# Design review: a nanobody against phosphoribosylglycinamide formyltransferase

Target, phosphoribosylglycinamide formyltransferase from Actinomycetes (possibly a single domain): MTGTPPRDRVVKIVGDLPEATASGDQHLTLAVRKKTFGYFLDDHHGDGIVGVALKAAAGEQDALVRSDPSRYYVPSYLGSKGWVGVRLDVDGVDWGEVRELITEAYRLQAPRTLLRQLSEHS

Starting nanobody: QVQLQESGGGLVQAGGSLRLSCAASGSISSFDLMGWYRQAPGKQRELVAHSLRGGLTNYADSVKGRFTISRDNAKNTVYLQMNSLKPEDTAVYYCNAGVAHDPLNVREYWGQGTQVTVSS

Computed backbone of the complex, before any changes:
């Protein structure tokens, strides 16, 4: 087997974040203290995409989608709220970048005490 | 309570154009998403285009540059302009609209479908 399934890689990334959880079955809800910062989505509403939909800072969705529409997309219901989709079903997924994007989504949702824990290790 | 009515389908020669319309009526005046799916015989229903609240749009790769989705919020209506039609665009086209707080738990509505047939 040439690689770990994208779902499992997302679970591992989330597991490295303080008090973050990835829960569900086909789709995963990514949350910290009951506040959602992302979703792992597998063919959500028939779109044929395996990816993560992530909370993003103002302007970041547009910047990423414009930079590479083959890797970034506007997710169905969350797109109007500025969330960004990241494809995990393409060749050459940069998992370092995916980890950074998931971590940034977490930072936007996590309480200040958990954010302090992350910054103390940088 | 919510009804979606498609119109504008029909038979057209390859290279031609059609414009689909879908008017929403009922108790919901604003949707988070309105869009179009299609289903060809023996195939799974697939997303064609969607238009989000605020004007953002997405298209399936197979229709980019040829199809344009737009909304008229005053009429609660979504349109699909289909240009440069190909025989592989032949399908039943379904209007879809939805409201959601949670993308894994949406309240969505479907039209009855309108047939588009593109002859070679």
């Amino acid at each position: 087997m040439t690689g770990t399934p994208p779902r499992d890689r997302v679970v591992k990334i989330v597991g490295d974040l303080p008090e973050a959880t990835a829960s569900g079955d086909q789709h995963l809800t990514l949350a910290v203290r009951k506040k959602t910062f992302g979703y792992f989505l597998d063919d959500h509403h028939g779109d044929g995409i395996v990816g993560v939909a992530l909370k993003a800072a103002a302007g970041e969705q547009d910047a990423l989608v414009r930079s590479d529409p083959s890797r970034y997309y506007v997710p169905s219901y969350l797109g109007s709220k500025g969330w960004v989709g990241v494809r995990l079903d393409v060749d050459g997924v940069d998992w370092g970048e995916v980890r950074e994007l998931i971590t940034e989504a977490y930072r936007l949702q996590a309480p200040r005490t958990l954010l302090r824990q992350l910054s103390e290790h940088s | 309570q919510v009804q979606l009515q498609e119109s504008g389908g029909g038979l057209v020669q390859a290279g031609g154009s059609l414009r689909l319309s879908c008017a929403a009526s009922g108790s919901i005046s604003s949707f988070d998403l309105m869009g179009w799916y299609r289903q060809a015989p023996g195939k799974q229903r697939e997303l064609v285009a969607h238009s989000l609240r605020g004007g953002l749009t997405n298209y399936a790769d197979s229709v980019k540059g040829r199809f344009t989705i737009s909304r008229d919020n005053a009429k609660n209506t979504v349109y699909l302009q289909m240009n440069s039609l190909k025989p592989e665009d032949t399908a039943v086209y379904y209007c879809n609209a939805g409201v959601a707080h949670d993308p894994l738990n949406v309240r969505e509505y479907w039209g009855q479908g309108t047939q588009v047939t593109v002859s070679s």

The site consisted mainly of two target loops, H44 to D47 and V74 to L78. The nanobody's CDR1 and CDR2 lay against the second loop, its framework met the first, and CDR3 spanned both while reaching target H27 and Y39. Numbering is sequential along each chain and follows no antibody scheme.

All structures and outcomes were computed, and none was measured in an experiment. Each trial began from the baseline, meaning the best design so far.

## 1. Positions 103 and 104

When P to F at position 103 and L to T at position 104 were introduced, predicted binding weakened. In CDR3, P103 had rested against target Y39 and L78, and L104 against target H27 and Y39. The mutant could not be placed reliably, so its contacts were unknown.

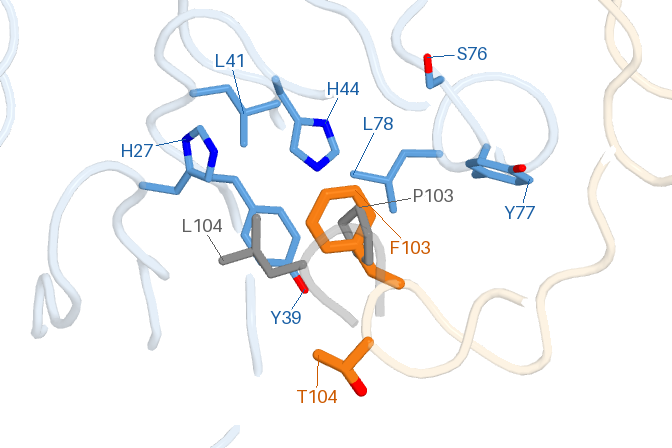
P to F at position 103 and L to T at position 104, with old side chains gray, new ones orange, and target residues including H27, Y39 and L78 blue. In every panel, a dashed line is a polar contact in that particular model; the discussion ignores those that don't recur across predictions.

## 2. Positions 33 and 100

The mutant with L to R at position 33 and A to M at position 100 looked like a step backward in the predictions. Both original residues touched target Y77. Longer side chains may have crowded that ring, but no dependable model was available to check this.

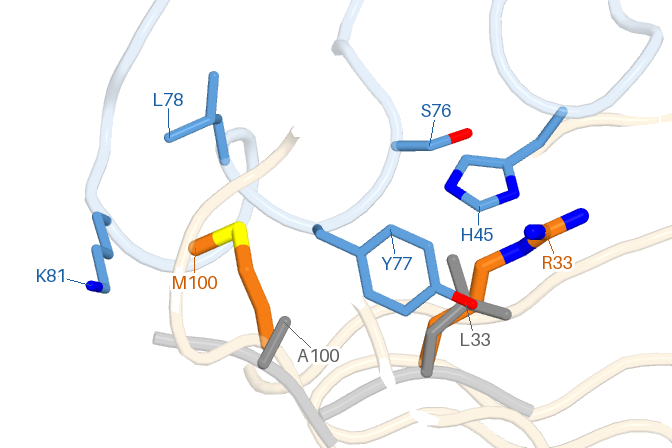
L to R at position 33 and A to M at position 100, near target S76 and Y77.

## 3. Positions 52, 56 and 106

This trial concerned L to F at position 52, L to G at position 56 and V to R at position 106: predicted binding worsened greatly. The leucines had covered target V74, S76 and G79, and the valine target H45 and Y77. Lost aliphatic packing was a plausible cause, although the new arrangement was uncertain.

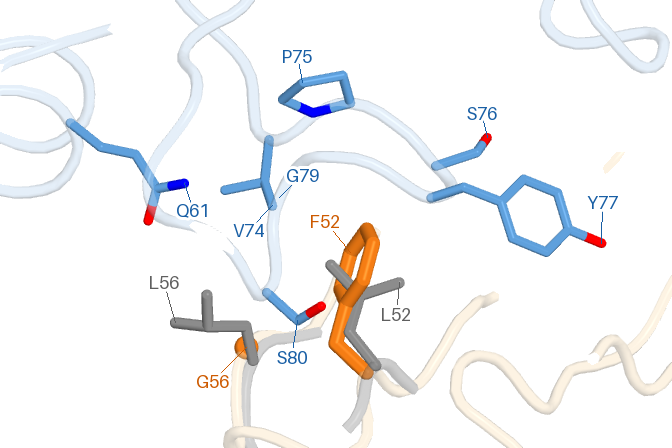
L to F at position 52 and L to G at position 56, overlaid on the baseline pose near target V74, S76 and G79.

## 4. Positions 56, 98 and 103

With L to T at position 56, G to F at position 98 and P to E at position 103, modelled binding was much weaker. No trustworthy pose emerged. Binder G98 had only grazed target Y77 and may have lacked room for a ring, while glutamate probably suited target Y39 and L78 less than nonpolar proline had.

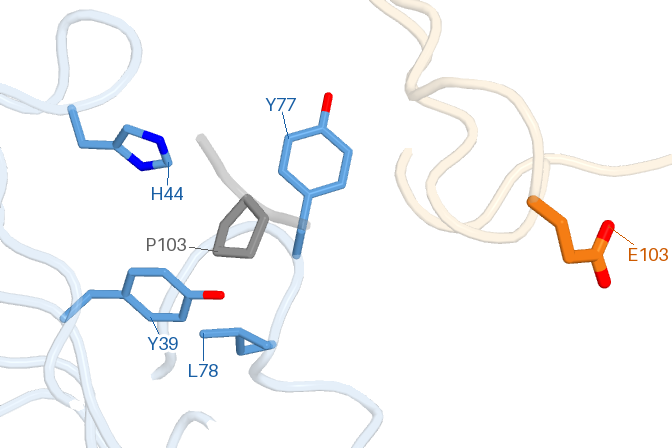
P to E at position 103, overlaid on the baseline pose near target Y39, H44 and L78.

## 5. Positions 56, 58 and 103

Combining L to G at position 56, N to R at position 58 and P to F at position 103 looked like a setback for predicted binding. Binder L56 and N58 had both held target V74, the latter by a hydrogen bond to its backbone. Without a reliable structure, the loss could not be traced.

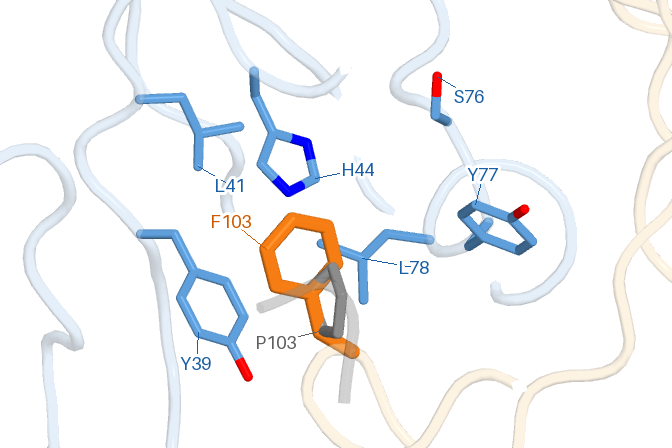
P to F at position 103, beside target Y39, H44 and L78.

## 6. Position 33

Here the mutation was L to Q at position 33, and predicted binding improved. Glutamine kept leucine's packing against target S76 and Y77 and added hydrogen bonds to S76 and the Y77 backbone, suggesting that its amide suited this polar loop edge. Binder L52 also gained contact with target S80. This design became the baseline.

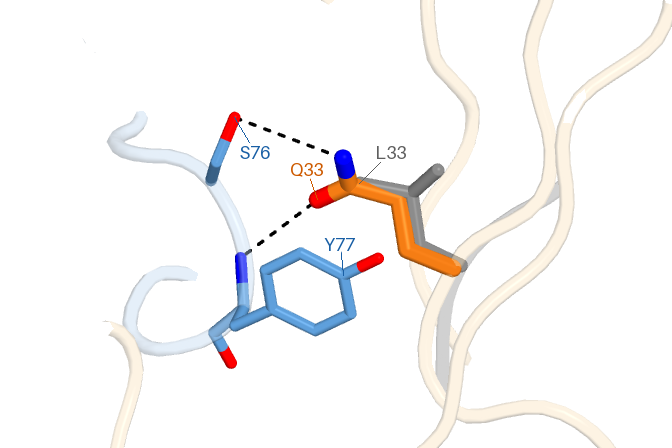
L to Q at position 33, beside target S76 and Y77.

## 7. Position 103

When P to V at position 103 entered the baseline, computed binding weakened. Valine preserved the contacts with target Y39 and L78 and the hydrogen bond from the binder backbone to target H44. Neighbouring binder D102, however, lost a hydrogen bond to target Y39, which may explain the decline.

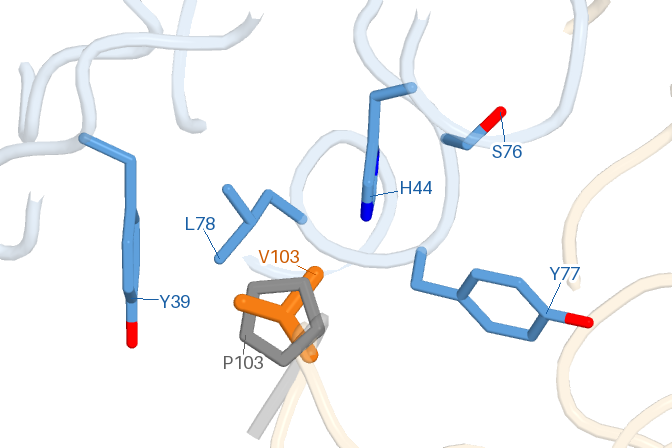
P to V at position 103, near target Y39, H44 and L78.

## 8. Positions 33, 57 and 103

The mutant with Q to A at position 33, T to Y at position 57 and P to V at position 103 looked like an improvement in the predictions. All three were carried forward.

Alanine gave up glutamine's hydrogen bonds but still touched target Y77, and position 57 remained barely in reach of target V74. Binder V103 kept proline's contacts, and D102 again lost its bond. Meanwhile, binder L52 shifted from target G79 and S80 onto S76, which also gained a hydrogen bond from binder N58. The smaller residue at 33 may have let CDR2 close in, but no mutation could take sole credit.

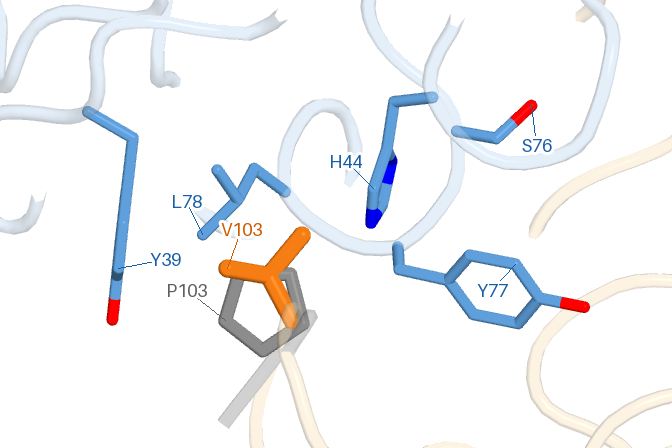
P to V at position 103, with target Y39, H44, Y77 and L78.

## 9. Position 52

The change here was L to E at position 52: predicted binding fell sharply. Glutamate left target S76 to contact Y77 and hydrogen-bond to its backbone. Binder H50 and N58 both lost their bonds to target S76, and binder L56 slid from target V74 to G79 and S80. The new bond apparently could not repay this disruption of CDR2.

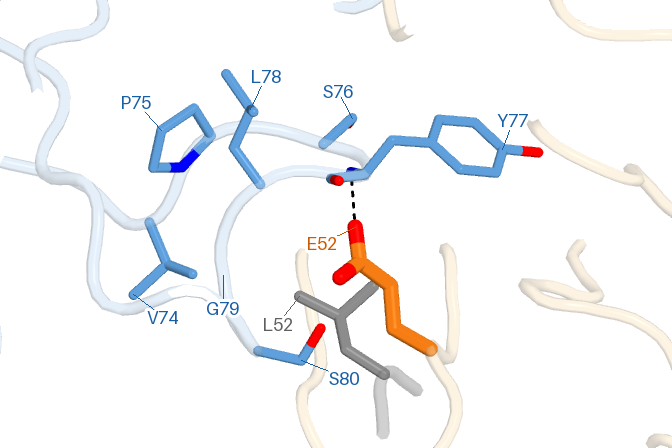
L to E at position 52, along target V74 to S80.

## 10. Positions 33 and 52

When A to L at position 33 and L to M at position 52 were introduced, expected binding became far weaker. Leucine added contact with target S76, methionine extended from S76 to target V74 and P75, and binder L56 reached target G79. These added contacts did not explain the loss.

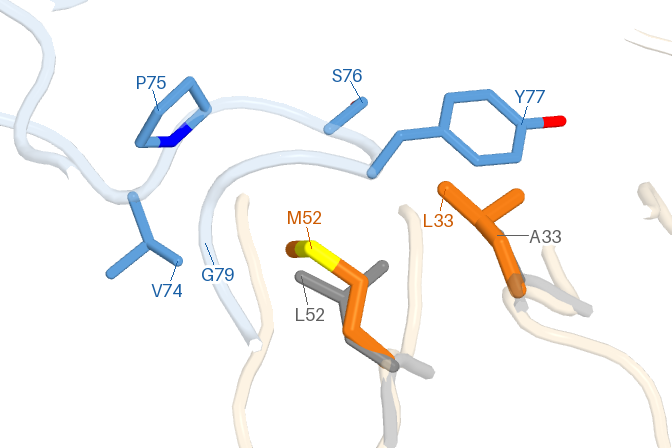
A to L at position 33 and L to M at position 52, near target V74 to Y77.

## 11. Position 56

Honestly, L to I at position 56 looked like a large step backward in the modelling. Leucine had leaned on target V74, whereas the mutant had no credible placement. Since the two residues are isomers, shape probably mattered: isoleucine branches closer to the backbone.

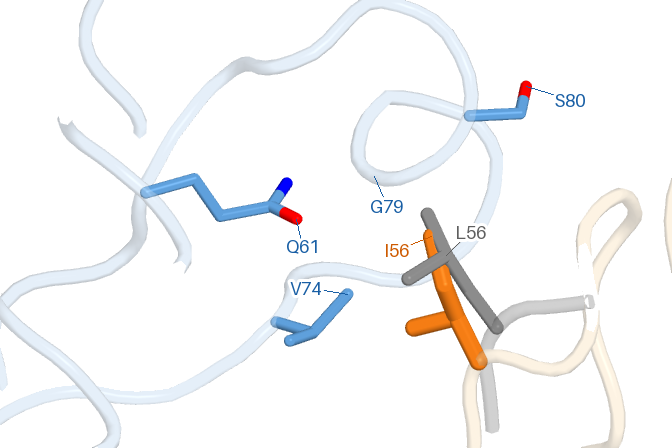
L to I at position 56, near target V74, G79 and S80.

## 12. Position 50

For H to Y at position 50, the computed result was worse binding. Histidine had hydrogen-bonded to target S76. Tyrosine bonded to the target backbone at V74 and S76 and lay against P75 and S76, while binder L52 and R53 gained contacts nearby. However, binder N58 lost its bonds to target V74 and S76, suggesting that the larger ring displaced a useful neighbour.

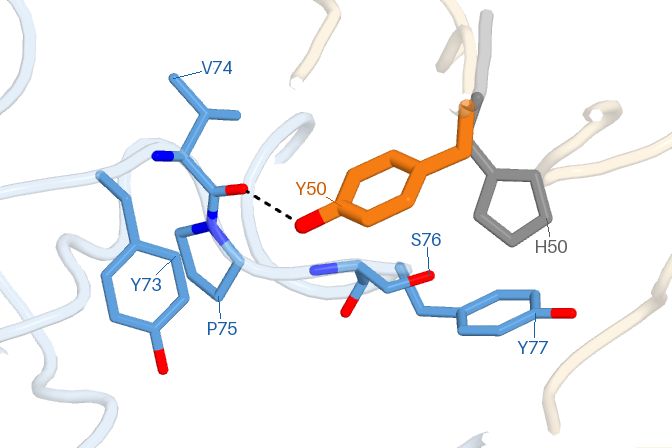
H to Y at position 50, beside target V74, P75 and S76.

## 13. Position 106

Introducing V to L at position 106 weakened predicted binding. Both side chains sat against target H45 and Y77, so the contacts offered no explanation. Compact valine may simply have fitted those rings better.

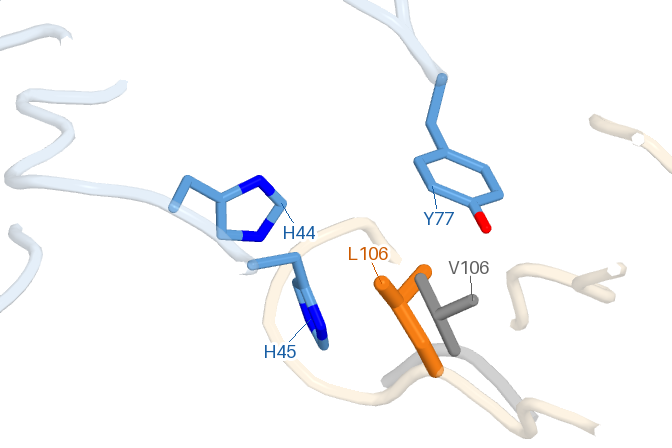
V to L at position 106, near target H44, H45 and Y77.

## 14. Positions 52 and 53

The mutant with L to F at position 52 and R to H at position 53 looked far worse in the predictions, and its pose was unresolved. Leucine had contacted target S76, while arginine only brushed target S80. As in trial 3, phenylalanine may have been too bulky, but it was never tested alone.

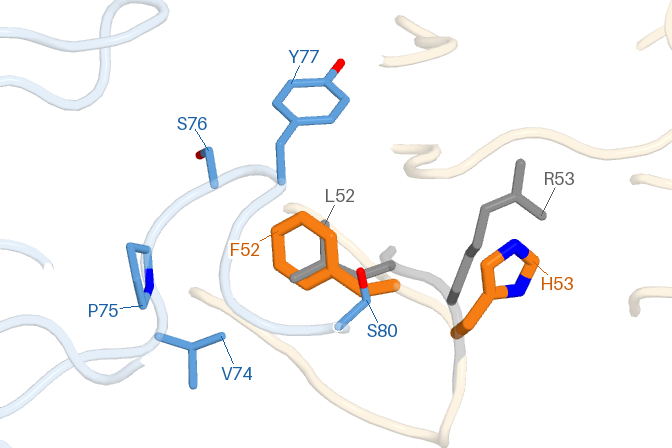
L to F at position 52 and R to H at position 53, near target S76 and S80.

## 15. Position 98

This trial examined G to P at position 98: modelled binding dropped steeply, leaving no reliable pose. Glycine had made little contact with target Y77, so proline's restricted backbone more likely distorted CDR3 than removed a direct interaction.

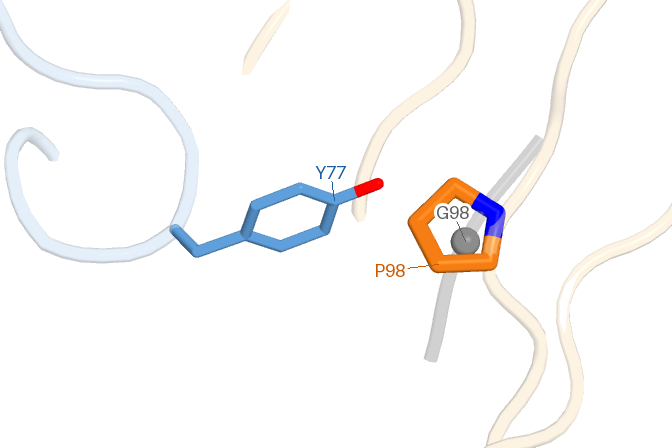
G to P at position 98, overlaid on the baseline pose beside target Y77.

## 16. Positions 58, 98 and 104

When N to D at position 58, G to A at position 98 and L to I at position 104 were introduced, predicted binding was greatly weakened. The complex could not be modelled with confidence. Aspartate lacks the amide donor that asparagine probably offered the target V74 backbone, though either CDR3 mutation could also have been responsible.

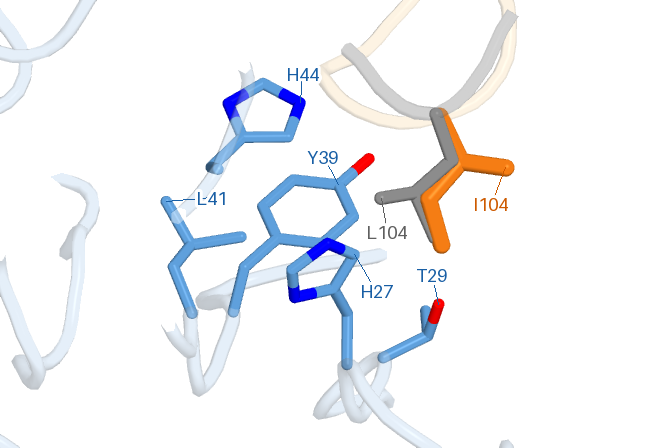
L to I at position 104, near target H27 and Y39.

## 17. Positions 52 and 104

The mutant with L to I at position 52 and L to M at position 104 looked like a large improvement in predicted binding, and both mutations were kept. Isoleucine retained target S76 and added V74, while binder L56 gained target G79. Methionine met target H27 and Y39 as leucine had, its flexible chain perhaps following those rings more closely. Their contributions were not separated.

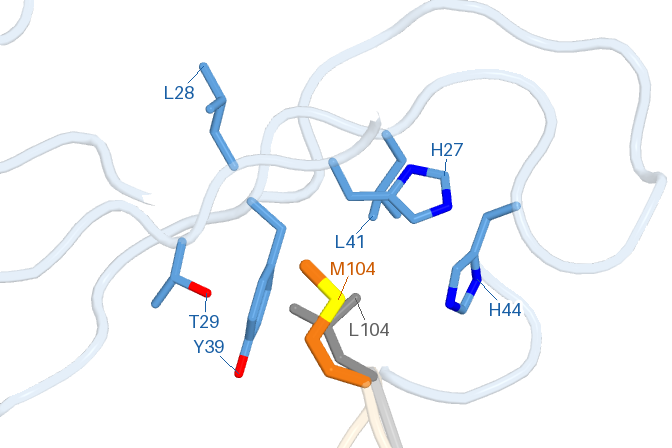
L to M at position 104, near target H27, T29 and Y39.

## The final design and what the target favors

The best design came from trial 17 and was predicted to bind far better than the start. Its new residues were A33, I52, Y57, V103 and M104.

Final sequence: QVQLQESGGGLVQAGGSLRLSCAASGSISSFDAMGWYRQAPGKQRELVAHSIRGGLYNYADSVKGRFTISRDNAKNTVYLQMNSLKPEDTAVYYCNAGVAHDVMNVREYWGQGTQVTVSS

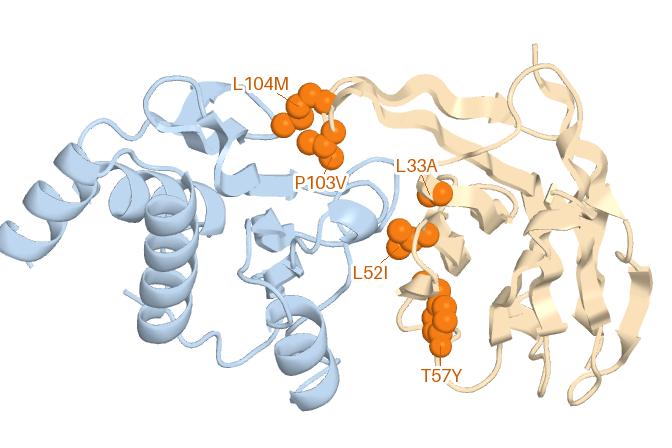
The final complex, with the target pale blue, the binder pale orange and side chains that differ from the start as orange spheres.

Along target V74 to G79, the predictions favored aliphatic packing combined with well-placed hydrogen bonds. Binder I52 and L56 covered target V74, binder H50 and N58 bonded to target S76, and N58 also held the V74 backbone. Around target Y77, the best design used compact residues: A33, G98, A100 and V106. Glutamine at 33 had also helped in the starting background.

At target H27, Y39 and L78, the favored combination was nonpolar V103 and M104, although valine alone did worse than proline. Binder Y37 and E108 hydrogen-bonded to target H45, binder L47 met target G46 and D47, and binder D61 formed a salt bridge with target R87. Those supporting positions were never varied.

The predictions argued against glutamate at binder position 52, isoleucine at 56, proline at 98, tyrosine at 50 and leucine at 106. Phenylalanine or methionine at 52 and beta-branched residues at 104 were also suspect, though seen only in combinations. Overall, they favored preserving the hydrogen bonds around target S76 over adding contacts at their expense.